Reading an Acyl Carrier Protein Surface Through Nanobody Mutations

Arg35 is the residue to notice first on this face of the target, acyl carrier protein from Paenibacillus: a positive charge with Asp36, Asp40 and Glu26 nearby. Around these charges lies greasy surface, made by Ile23, Leu34, Ile37, Leu39, Leu44, Leu64, Pro66 and Phe69. The protein is best known for carrying growing fatty acid chains between enzymes.

The target sequence is: MLLMDVKKELGEVLSNGLASTQIQEELHDDTSLLRDIGLDSVQLIELVVAIEQRFGVAVFDDDLSPDLFDKYDRLCNYILNKVNAR

The binder is a nanobody, numbered here straight along its chain. Its starting sequence is: EVQLLESGGGLVQPGGSLRLSCAASGRTISSLIMAWFRQAPGKERELVSEIFIAGFTSYADSVKGRFTISRDNSKNTLYLQMNSLKPEDTAVYYCNALLPPRVSGLEYWGQGTLVTVSS

A model of the two together, with the target as the first chain:
């Protein structure tokens, strides 16, 4: 799986979770899910679950930090690394 | 429309503590990115601390370990607990609220509260 595939798939996950916004056009490598998108705690938990289901990976609690969600590219690389380590 | 009112500033000796409050109205703070900024005389306004909608917090390096940001959703109030205060913390402290850019990007500021750390 390529990084660009992860970026596209995660964009679809976010678009679905936020109820059909044009969110994918706002998702750049530097986009903060915490500041620019403004996810609340429920949305963040739902996002983690959706990532696990869509990509077939486990997101460990120890990895959940503000740094992980502060840049879209960082979250996508985290997912890519998890997918490649399966 | 969001209105922000800071309080709790004052004169304190080095090593002392103060707790700043920011009462918000017009929106629940649970839907806002909330922050404290400060501006010392002759300097640019700088970010001190931030609490995201998701509940994560961040701090400027100069205040890490000394300052704690928190919120009380039932009182619609943001706090800044400031411990181990230094003269360089002397500034007007401003409460800030931001609607995420995907919502509107509108930003709101309080009037500020003065903190003076002096012998």
């Amino acid at each position: 799986m390529l990084l660009m595939d992860v970026k596209k798939e995660l964009g679809e996950v976010l678009s679905n979770g936020l109820a059909s916004t044009q969110i994918q056009e706002e998702l750049h490598d530097d986009t903060s899910l915490l500041r620019d998108i403004g996810l609340d705690s429920v949305q963040l938990i739902e996002l983690v679950v959706a990532i696990e289901q869509r990509f077939g990976v486990a997101v460990f609690d120890d990895d959940l930090s503000p740094d992980l969600f502060d840049k879209y590219d960082r979250l996508c690389n985290y997912i890519l690394n998890k997918v490649n380590a399966r | 429309e969001v209105q922000l009112l800071e309080s709790g500033g004052g004169l304190v000796q080095p090593g002392g503590s103060l707790r700043l409050s920011c009462a918000a109205s017009g929106r629940t703070i649970s839907s806002l990115i909330m922050a404290w900024f400060r501006q010392a005389p002759g300097k640019e306004r700088e970010l001190v601390s931030e609490i995201f909608i998701a509940g994560f917090t961040s701090y400027a390096d100069s205040v890490k370990g000394r300052f704690t940001i928190s919120r009380d959703n039932s009182k619609n109030t943001l706090y800044l607990q400031m411990n181990s205060l230094k003269p360089e913390d002397t500034a007007v402290y401003y409460c800030n609220a931001l609607l995420p850019p995907r919502v509107s990007g509108l930003e709101y500021w309080g009037q500020g509260t003065l903190v003076t750390v002096s012998s």

In the starting model, the binder's Glu50 forms a salt bridge with Arg35. Phe52, Ile53, Ala54 and Phe56, all in CDR2, cover the loop from Leu34 to Asp40 and the greasy patch beyond it, while Ile33 in CDR1 rests on Arg35. In CDR3, Pro100, Pro101 and Arg102 lie along Asp36, Ile37 and Gly38. Every structure and every effect on binding described here is computed, not measured, and may be mistaken.

1. Do R102N and V103R, two neighbouring CDR3 mutations, damage binding to the target? In the template, Arg102 lies against Ile23 and Ile37, its backbone hydrogen-bonds with Asp36, and its side chain hydrogen-bonds to the backbone of Ile37. Val103 has no steady contact. They do, by prediction; binding suffers, and the template is kept. Asn102 holds the backbone bond to Asp36 but loses both isoleucines, probably because it is shorter. Arg103 gains a hydrogen bond to the backbone of Gly38, which apparently doesn't make up the difference.

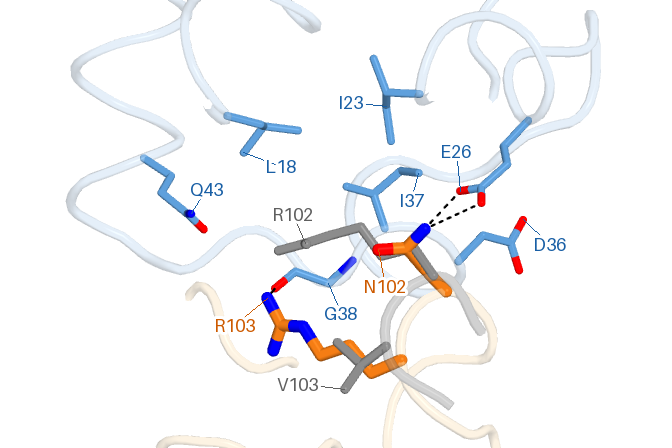
R102N and V103R, with old side chains gray, new ones orange and target residues blue, including Glu26, Asp36 and Ile37. Only one of the repeated predictions is pictured each time, with dashes for its possible hydrogen bonds; the discussion ignores those that don't recur across predictions.

2. What is the binding consequence of F52L with A54R, both in CDR2? Phe52 covers Leu34 and Arg35; Ala54 touches Asp40, and its backbone hydrogen-bonds with Leu39. The prediction is sharply reduced binding, so the template stands. The model gives no trustworthy placement for the new side chains, so their contacts can't be read. One plausible factor is size: arginine is far bulkier than the alanine it replaces.

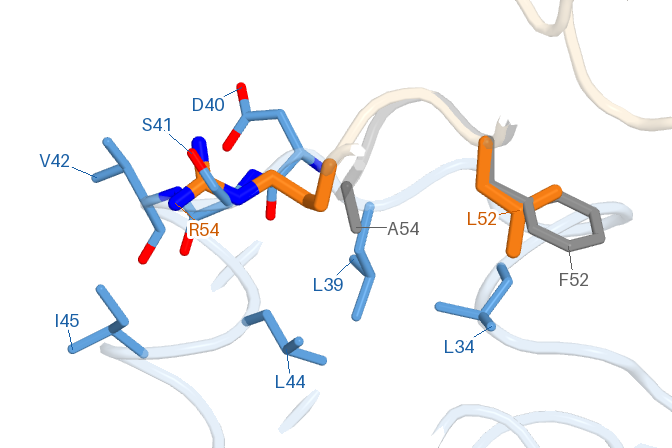
F52L and A54R laid onto the earlier design's pose, near the target's Leu34, Leu39 and Asp40.

3. How is the favourability of binding affected by F52M and P101S together? Phe52 again covers Leu34 and Arg35, and Pro101 in CDR3 rests on Asp36. It goes down a long way, according to the prediction, and the template is unchanged. The variant's pose is too uncertain to show what replaces those contacts. Methionine is greasy but lacks phenylalanine's aromatic ring, which may matter beside Arg35.

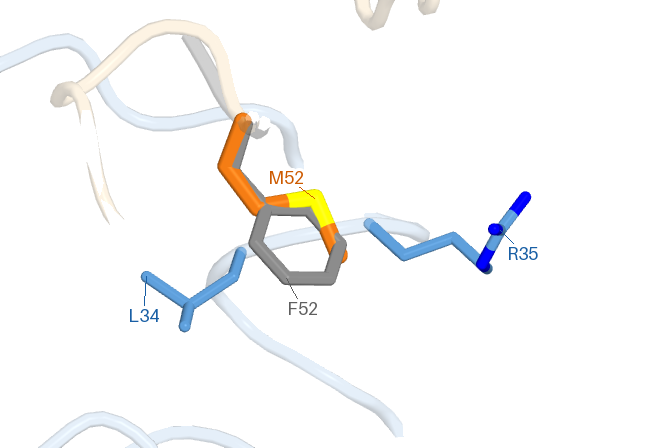
F52M laid onto the earlier design's pose, with the target's Leu34 and Arg35.

4. What would you expect if F52L and P101S were applied to the same template? The contacts at stake are those of the previous trial: Phe52 on Leu34 and Arg35, Pro101 on Asp36. Expect much weaker binding, likely; the template remains. Once more the modelled interface is unreliable. Leucine, like methionine, has no ring, but P101S is present in both trials, so neither position can be blamed alone.

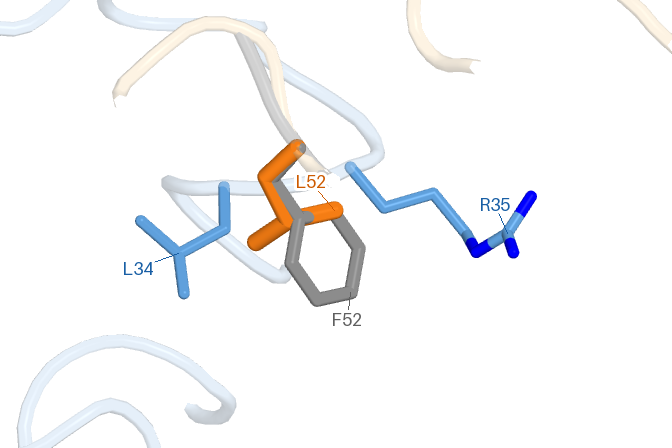
F52L laid onto the earlier design's pose, with the target's Leu34 and Arg35.

5. Do P101R and V103R damage binding? Pro101 touches Asp36, while Val103 makes no steady contact. They don't; binding is predicted to improve, and this variant becomes the new template. Arg101 now forms a salt bridge with Asp36, and its backbone hydrogen-bonds with Arg35 and Asp36. Arg103 still has no steady contact, and Phe56 gains Leu64. Opposite charges meeting at Asp36 probably help, though the two mutations were not tested apart.

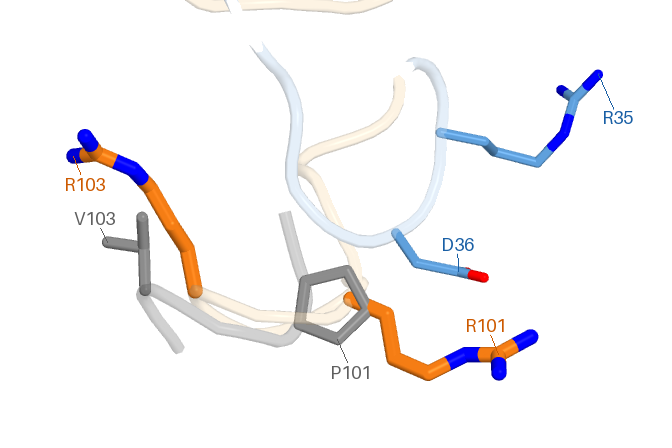
P101R and V103R beside the target's Arg35 and Asp36.

6. What do F52Y, A54Q and R102S do to binding when made together? Phe52 covers Leu34 and Arg35, Ala54 touches Asp40 and hydrogen-bonds through its backbone with Leu39, and Arg102 lies on Ile23 and Ile37 with a backbone bond to Asp36. Greatly reduced binding is predicted, and the template stays. No new contacts can be assigned with confidence. Tyrosine keeps an aromatic ring, so a ring at 52 doesn't by itself rescue this combination; serine's short side chain at 102 may also cost contact.

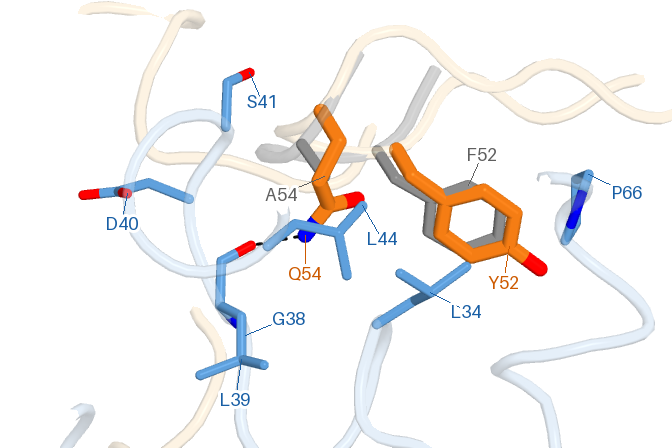
F52Y and A54Q near the target's Leu34, Leu39, Asp40 and Leu44.

7. How is the favourability of binding changed by F52L, I53T and R102K? Besides the contacts of Phe52 and Arg102 already described, Ile53 sits on Gly38, Leu39 and Asp40. It is predicted to fall steeply, leaving the template as it was. The new interface can't be modelled reliably. Threonine is smaller and more polar than isoleucine, a likely handicap against Leu39. Lysine keeps the positive charge at 102, so loss of charge there is not the explanation.

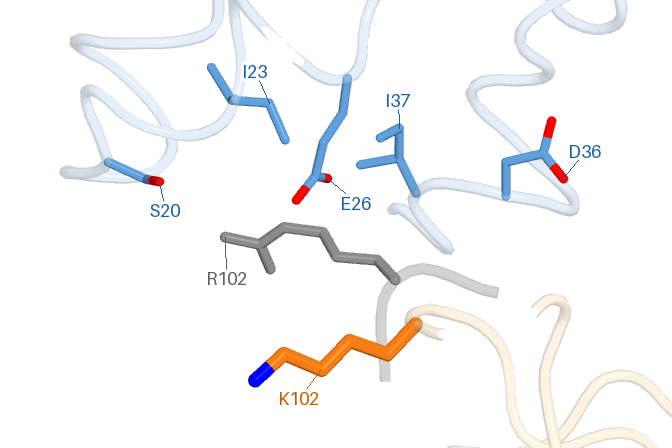
R102K laid onto the earlier design's pose, near the target's Ile23, Glu26, Asp36 and Ile37.

8. What would you expect if P100G and R102K were applied to the CDR3 loop? Pro100 rests on Gly38; Arg102 touches Ile23 and Ile37 and holds Asp36 through its backbone. Expect far weaker binding, in all likelihood, with no change of template. The pose is again uncertain. Glycine has no side chain to cover Gly38 and makes a loop more flexible, which may contribute, but the effect can't be divided between the two mutations.

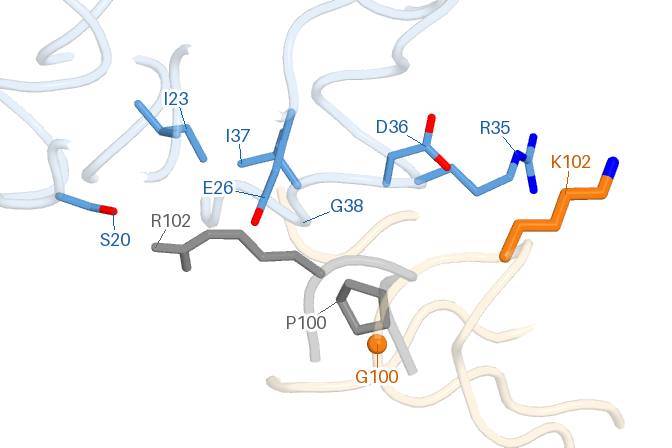
P100G and R102K laid onto the earlier design's pose, with the target's Ile23, Asp36, Ile37 and Gly38.

9. Do I53G and P100G damage binding? Ile53 of CDR2 covers Gly38, Leu39 and Asp40, and Pro100 of CDR3 meets the same Gly38. They do; the model predicts a large loss, and the template is retained. Its placement of the variant is not dependable. Both mutations strip away a side chain over one stretch of the target, so lost greasy contact is the likely reason.

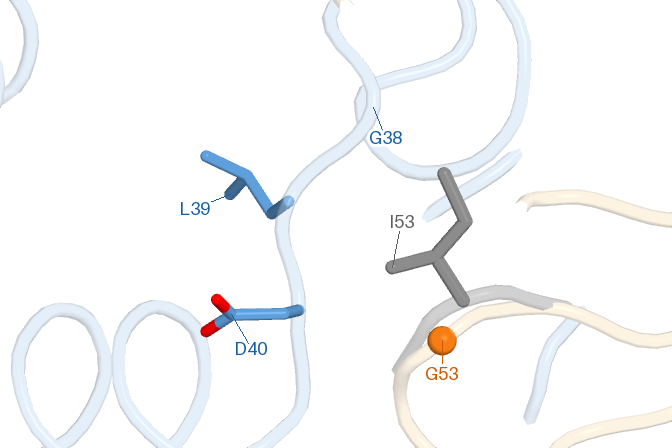
I53G beside the target's Gly38, Leu39 and Asp40.

10. What follows for binding from E50Y with R102H? Glu50 forms the salt bridge with Arg35, and Arg102 has its contacts with Ile23, Ile37 and Asp36. Binding is predicted to be severely reduced, and the template holds. The new side chains have no reliable placement. Tyrosine carries no negative charge to pair with Arg35, which probably hurts, although R102H may share the blame.

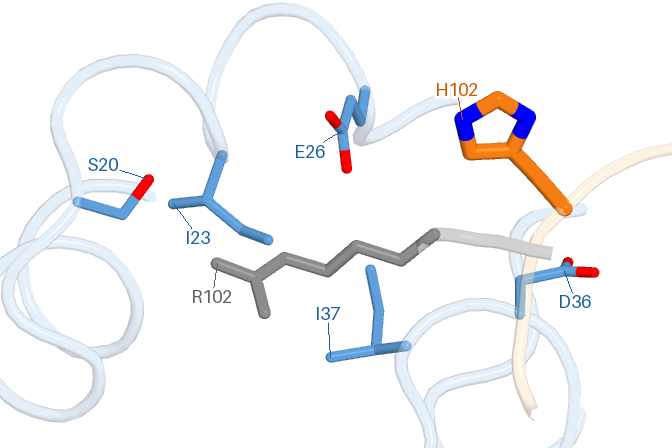
R102H laid onto the earlier design's pose, near the target's Ile23, Glu26, Asp36 and Ile37.

11. How does the favourability of binding respond to F52L, F56V and R102Y? Phe56 lies on a broad greasy patch of Leu34, Leu44, Leu64, Ser65, Pro66 and Phe69; Phe52 and Arg102 keep their usual places. It drops heavily in the prediction, so the template is not replaced. No contacts of the variant can be trusted. Valine is much smaller than phenylalanine and probably covers less of that patch.

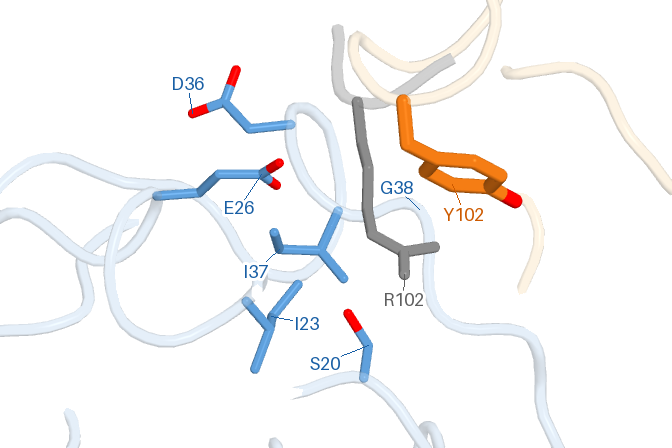
R102Y laid onto the earlier design's pose, near the target's Ile23, Asp36, Ile37 and Gly38.

12. What would you expect from I33S, F56W and P100W applied together? Ile33 rests on Arg35, Phe56 on the patch from Leu34 to Phe69, and Pro100 on Gly38. Expect much weaker binding, probably; the template is untouched. The modelled pose is unsettled. Two tryptophans add considerable bulk at positions already in contact, so crowding is a reasonable suspicion, but the trial doesn't separate it from the effect of I33S.

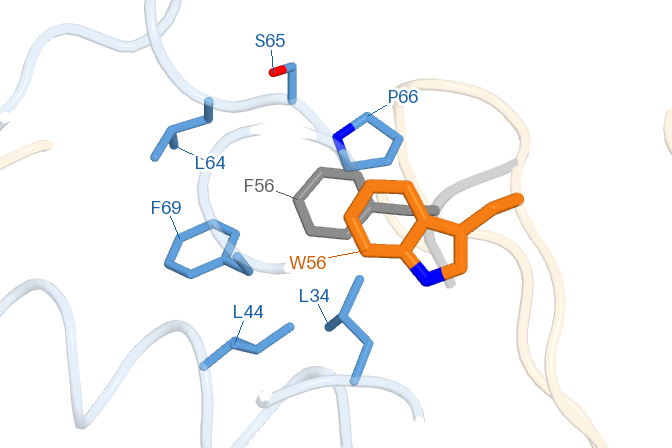
F56W against the target's Leu34, Leu44, Leu64, Pro66 and Phe69.

13. Do T28S, F56L and L99G damage binding? Thr28 and Leu99 have no steady contact with the target, whereas Phe56 covers the whole greasy patch. They don't; binding is predicted to improve, and the trio enters the template. Leu56 keeps Leu34, Leu44, Pro66 and Phe69 but gives up Leu64 and Ser65. Elsewhere, Phe52 gains Pro66, Ala54 gains Leu44, and Arg102 gains a hydrogen bond to Ser20. A smaller greasy side chain may let its neighbours settle closer, though the gain belongs to the three mutations jointly.

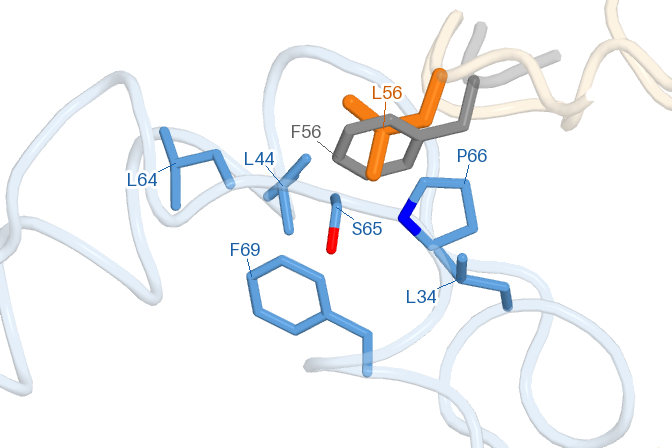
F56L against the target's Leu34, Leu44, Leu64, Pro66 and Phe69.

14. What is the consequence of A54G, L56F and S58A? Ala54 touches Asp40 and Leu44 and bonds through its backbone with Leu39; Leu56 covers Leu34, Leu44, Pro66 and Phe69; Ser58 only grazes Pro66. Strongly reduced binding is predicted, and the template persists. Phe56 regains Leu64 and Ser65, but Gly54 keeps only its backbone bond, Ala58 touches nothing steadily, and Ile53 loses Leu39. Wider contact at 56 evidently doesn't guarantee a better prediction; the lost contacts around it may weigh more.

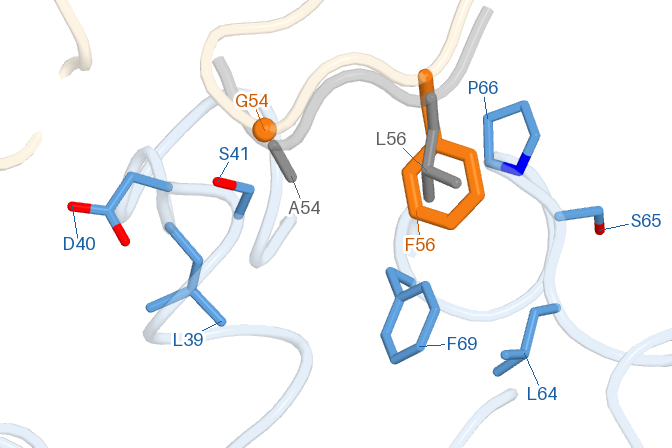
A54G and L56F near the target's Leu39, Asp40, Leu64, Pro66 and Phe69.

15. How is the favourability of binding affected by L56V and R101P? Leu56 covers its four greasy partners, and Arg101 has both its salt bridge with Asp36 and backbone bonds to Arg35 and Asp36. It goes down markedly, by prediction, and the template survives. The variant's contacts are not resolved with confidence. Proline can't supply the charge that pairs with Asp36, and valine is smaller than leucine; either loss could contribute.

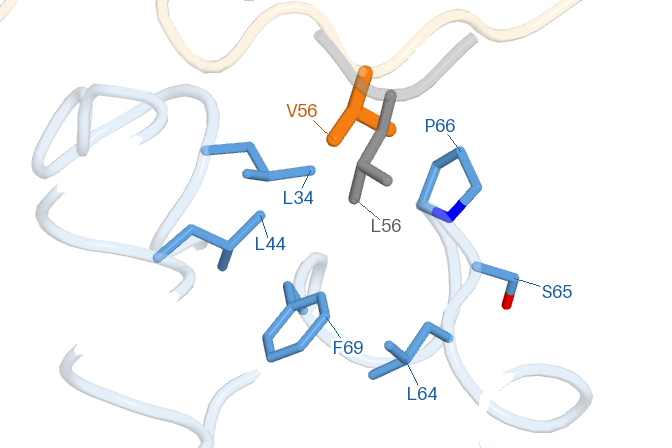
L56V against the target's Leu34, Leu44, Leu64, Pro66 and Phe69.

16. What would you expect if F52W and L56S were tested against the target? Phe52 now covers Leu34, Arg35 and Pro66, while Leu56 holds the patch beside it. Expect far weaker binding, likely, and the same template afterwards. The new pose is not dependable. Serine is small and polar, a poor match for a greasy patch, while tryptophan keeps an aromatic ring at 52 but is larger.

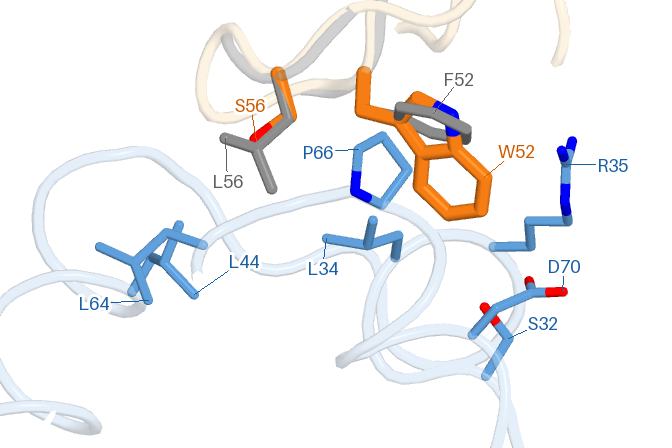
F52W and L56S laid onto the earlier design's pose, near the target's Leu34, Arg35, Leu44 and Pro66.

17. Do R102N and G105D damage binding? Arg102 now touches Ile23, Glu26 and Ile37, with a salt bridge to Glu26, a hydrogen bond to Ser20 and a backbone bond to Asp36. Gly105 has no steady contact. They don't; binding is predicted to improve, and the template takes both. Asn102 hydrogen-bonds to Glu26 and keeps Asp36, while Arg103 takes over the salt bridge with Glu26. Arg101 loses its backbone bond to Asp36. That handover of charge may explain why Asn102 is tolerated here, but G105D's share is unknown.

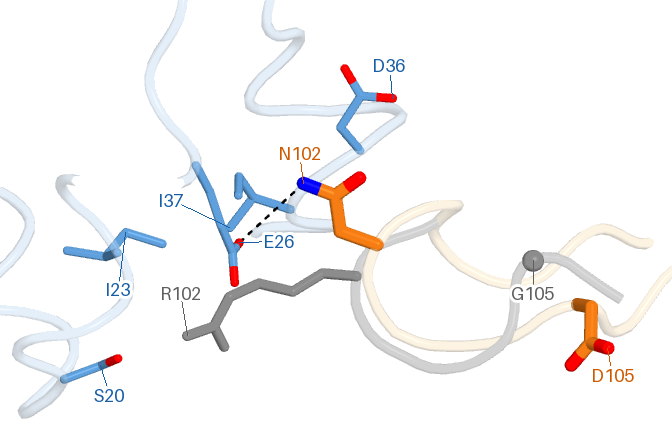
R102N and G105D near the target's Ser20, Glu26, Asp36 and Ile37.

The best design overall is the one from trial 17, predicted to bind far better than the start. It carries T28S, F56L, L99G, P101R, R102N, V103R and G105D. Its sequence is: EVQLLESGGGLVQPGGSLRLSCAASGRSISSLIMAWFRQAPGKERELVSEIFIAGLTSYADSVKGRFTISRDNSKNTLYLQMNSLKPEDTAVYYCNALGPRNRSDLEYWGQGTLVTVSS

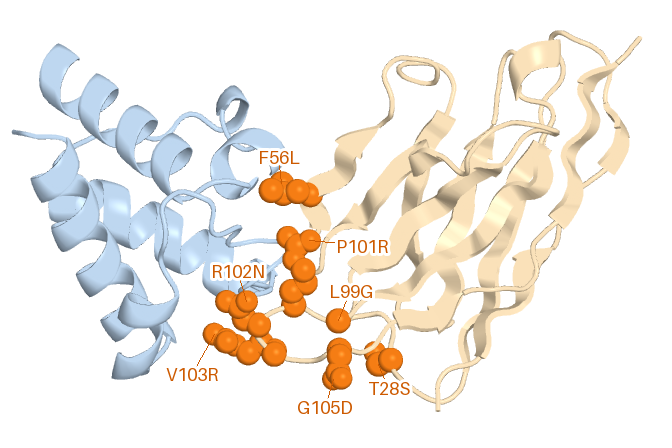
The whole final complex, target pale blue and binder pale orange, with side chains that differ from the start as orange spheres.

What does this target want from a binder? The predictions favor a negative charge at 50 to pair with Arg35, and a positive one at 101 to pair with Asp36. Arg101 also sits close to the like-charged Arg35, a cost the design seems to bear. At 103, arginine is useful when it can reach Glu26.

Over the greasy surface, the predictions favor phenylalanine at 52: leucine, methionine, tyrosine and tryptophan all appear in much weaker variants, though always beside other mutations. Position 56 seems to want a greasy side chain of middling size. Leucine is in the best design, while valine, serine, tryptophan and a return to phenylalanine all accompany large losses. Isoleucine at 33 and 53, a small alanine at 54 and proline at 100 are also worth keeping, with the same caution about combined mutations.

Position 102 depends on its surroundings. Asparagine is predicted to hurt in the starting loop and to be part of a gain once Arg101 is in place, while serine, lysine, histidine and tyrosine occur only in much weaker variants. What to avoid, then, is removing the charge partners of Arg35 and Asp36, putting small or polar side chains on the greasy patch, and assuming that more contact always means a better binder.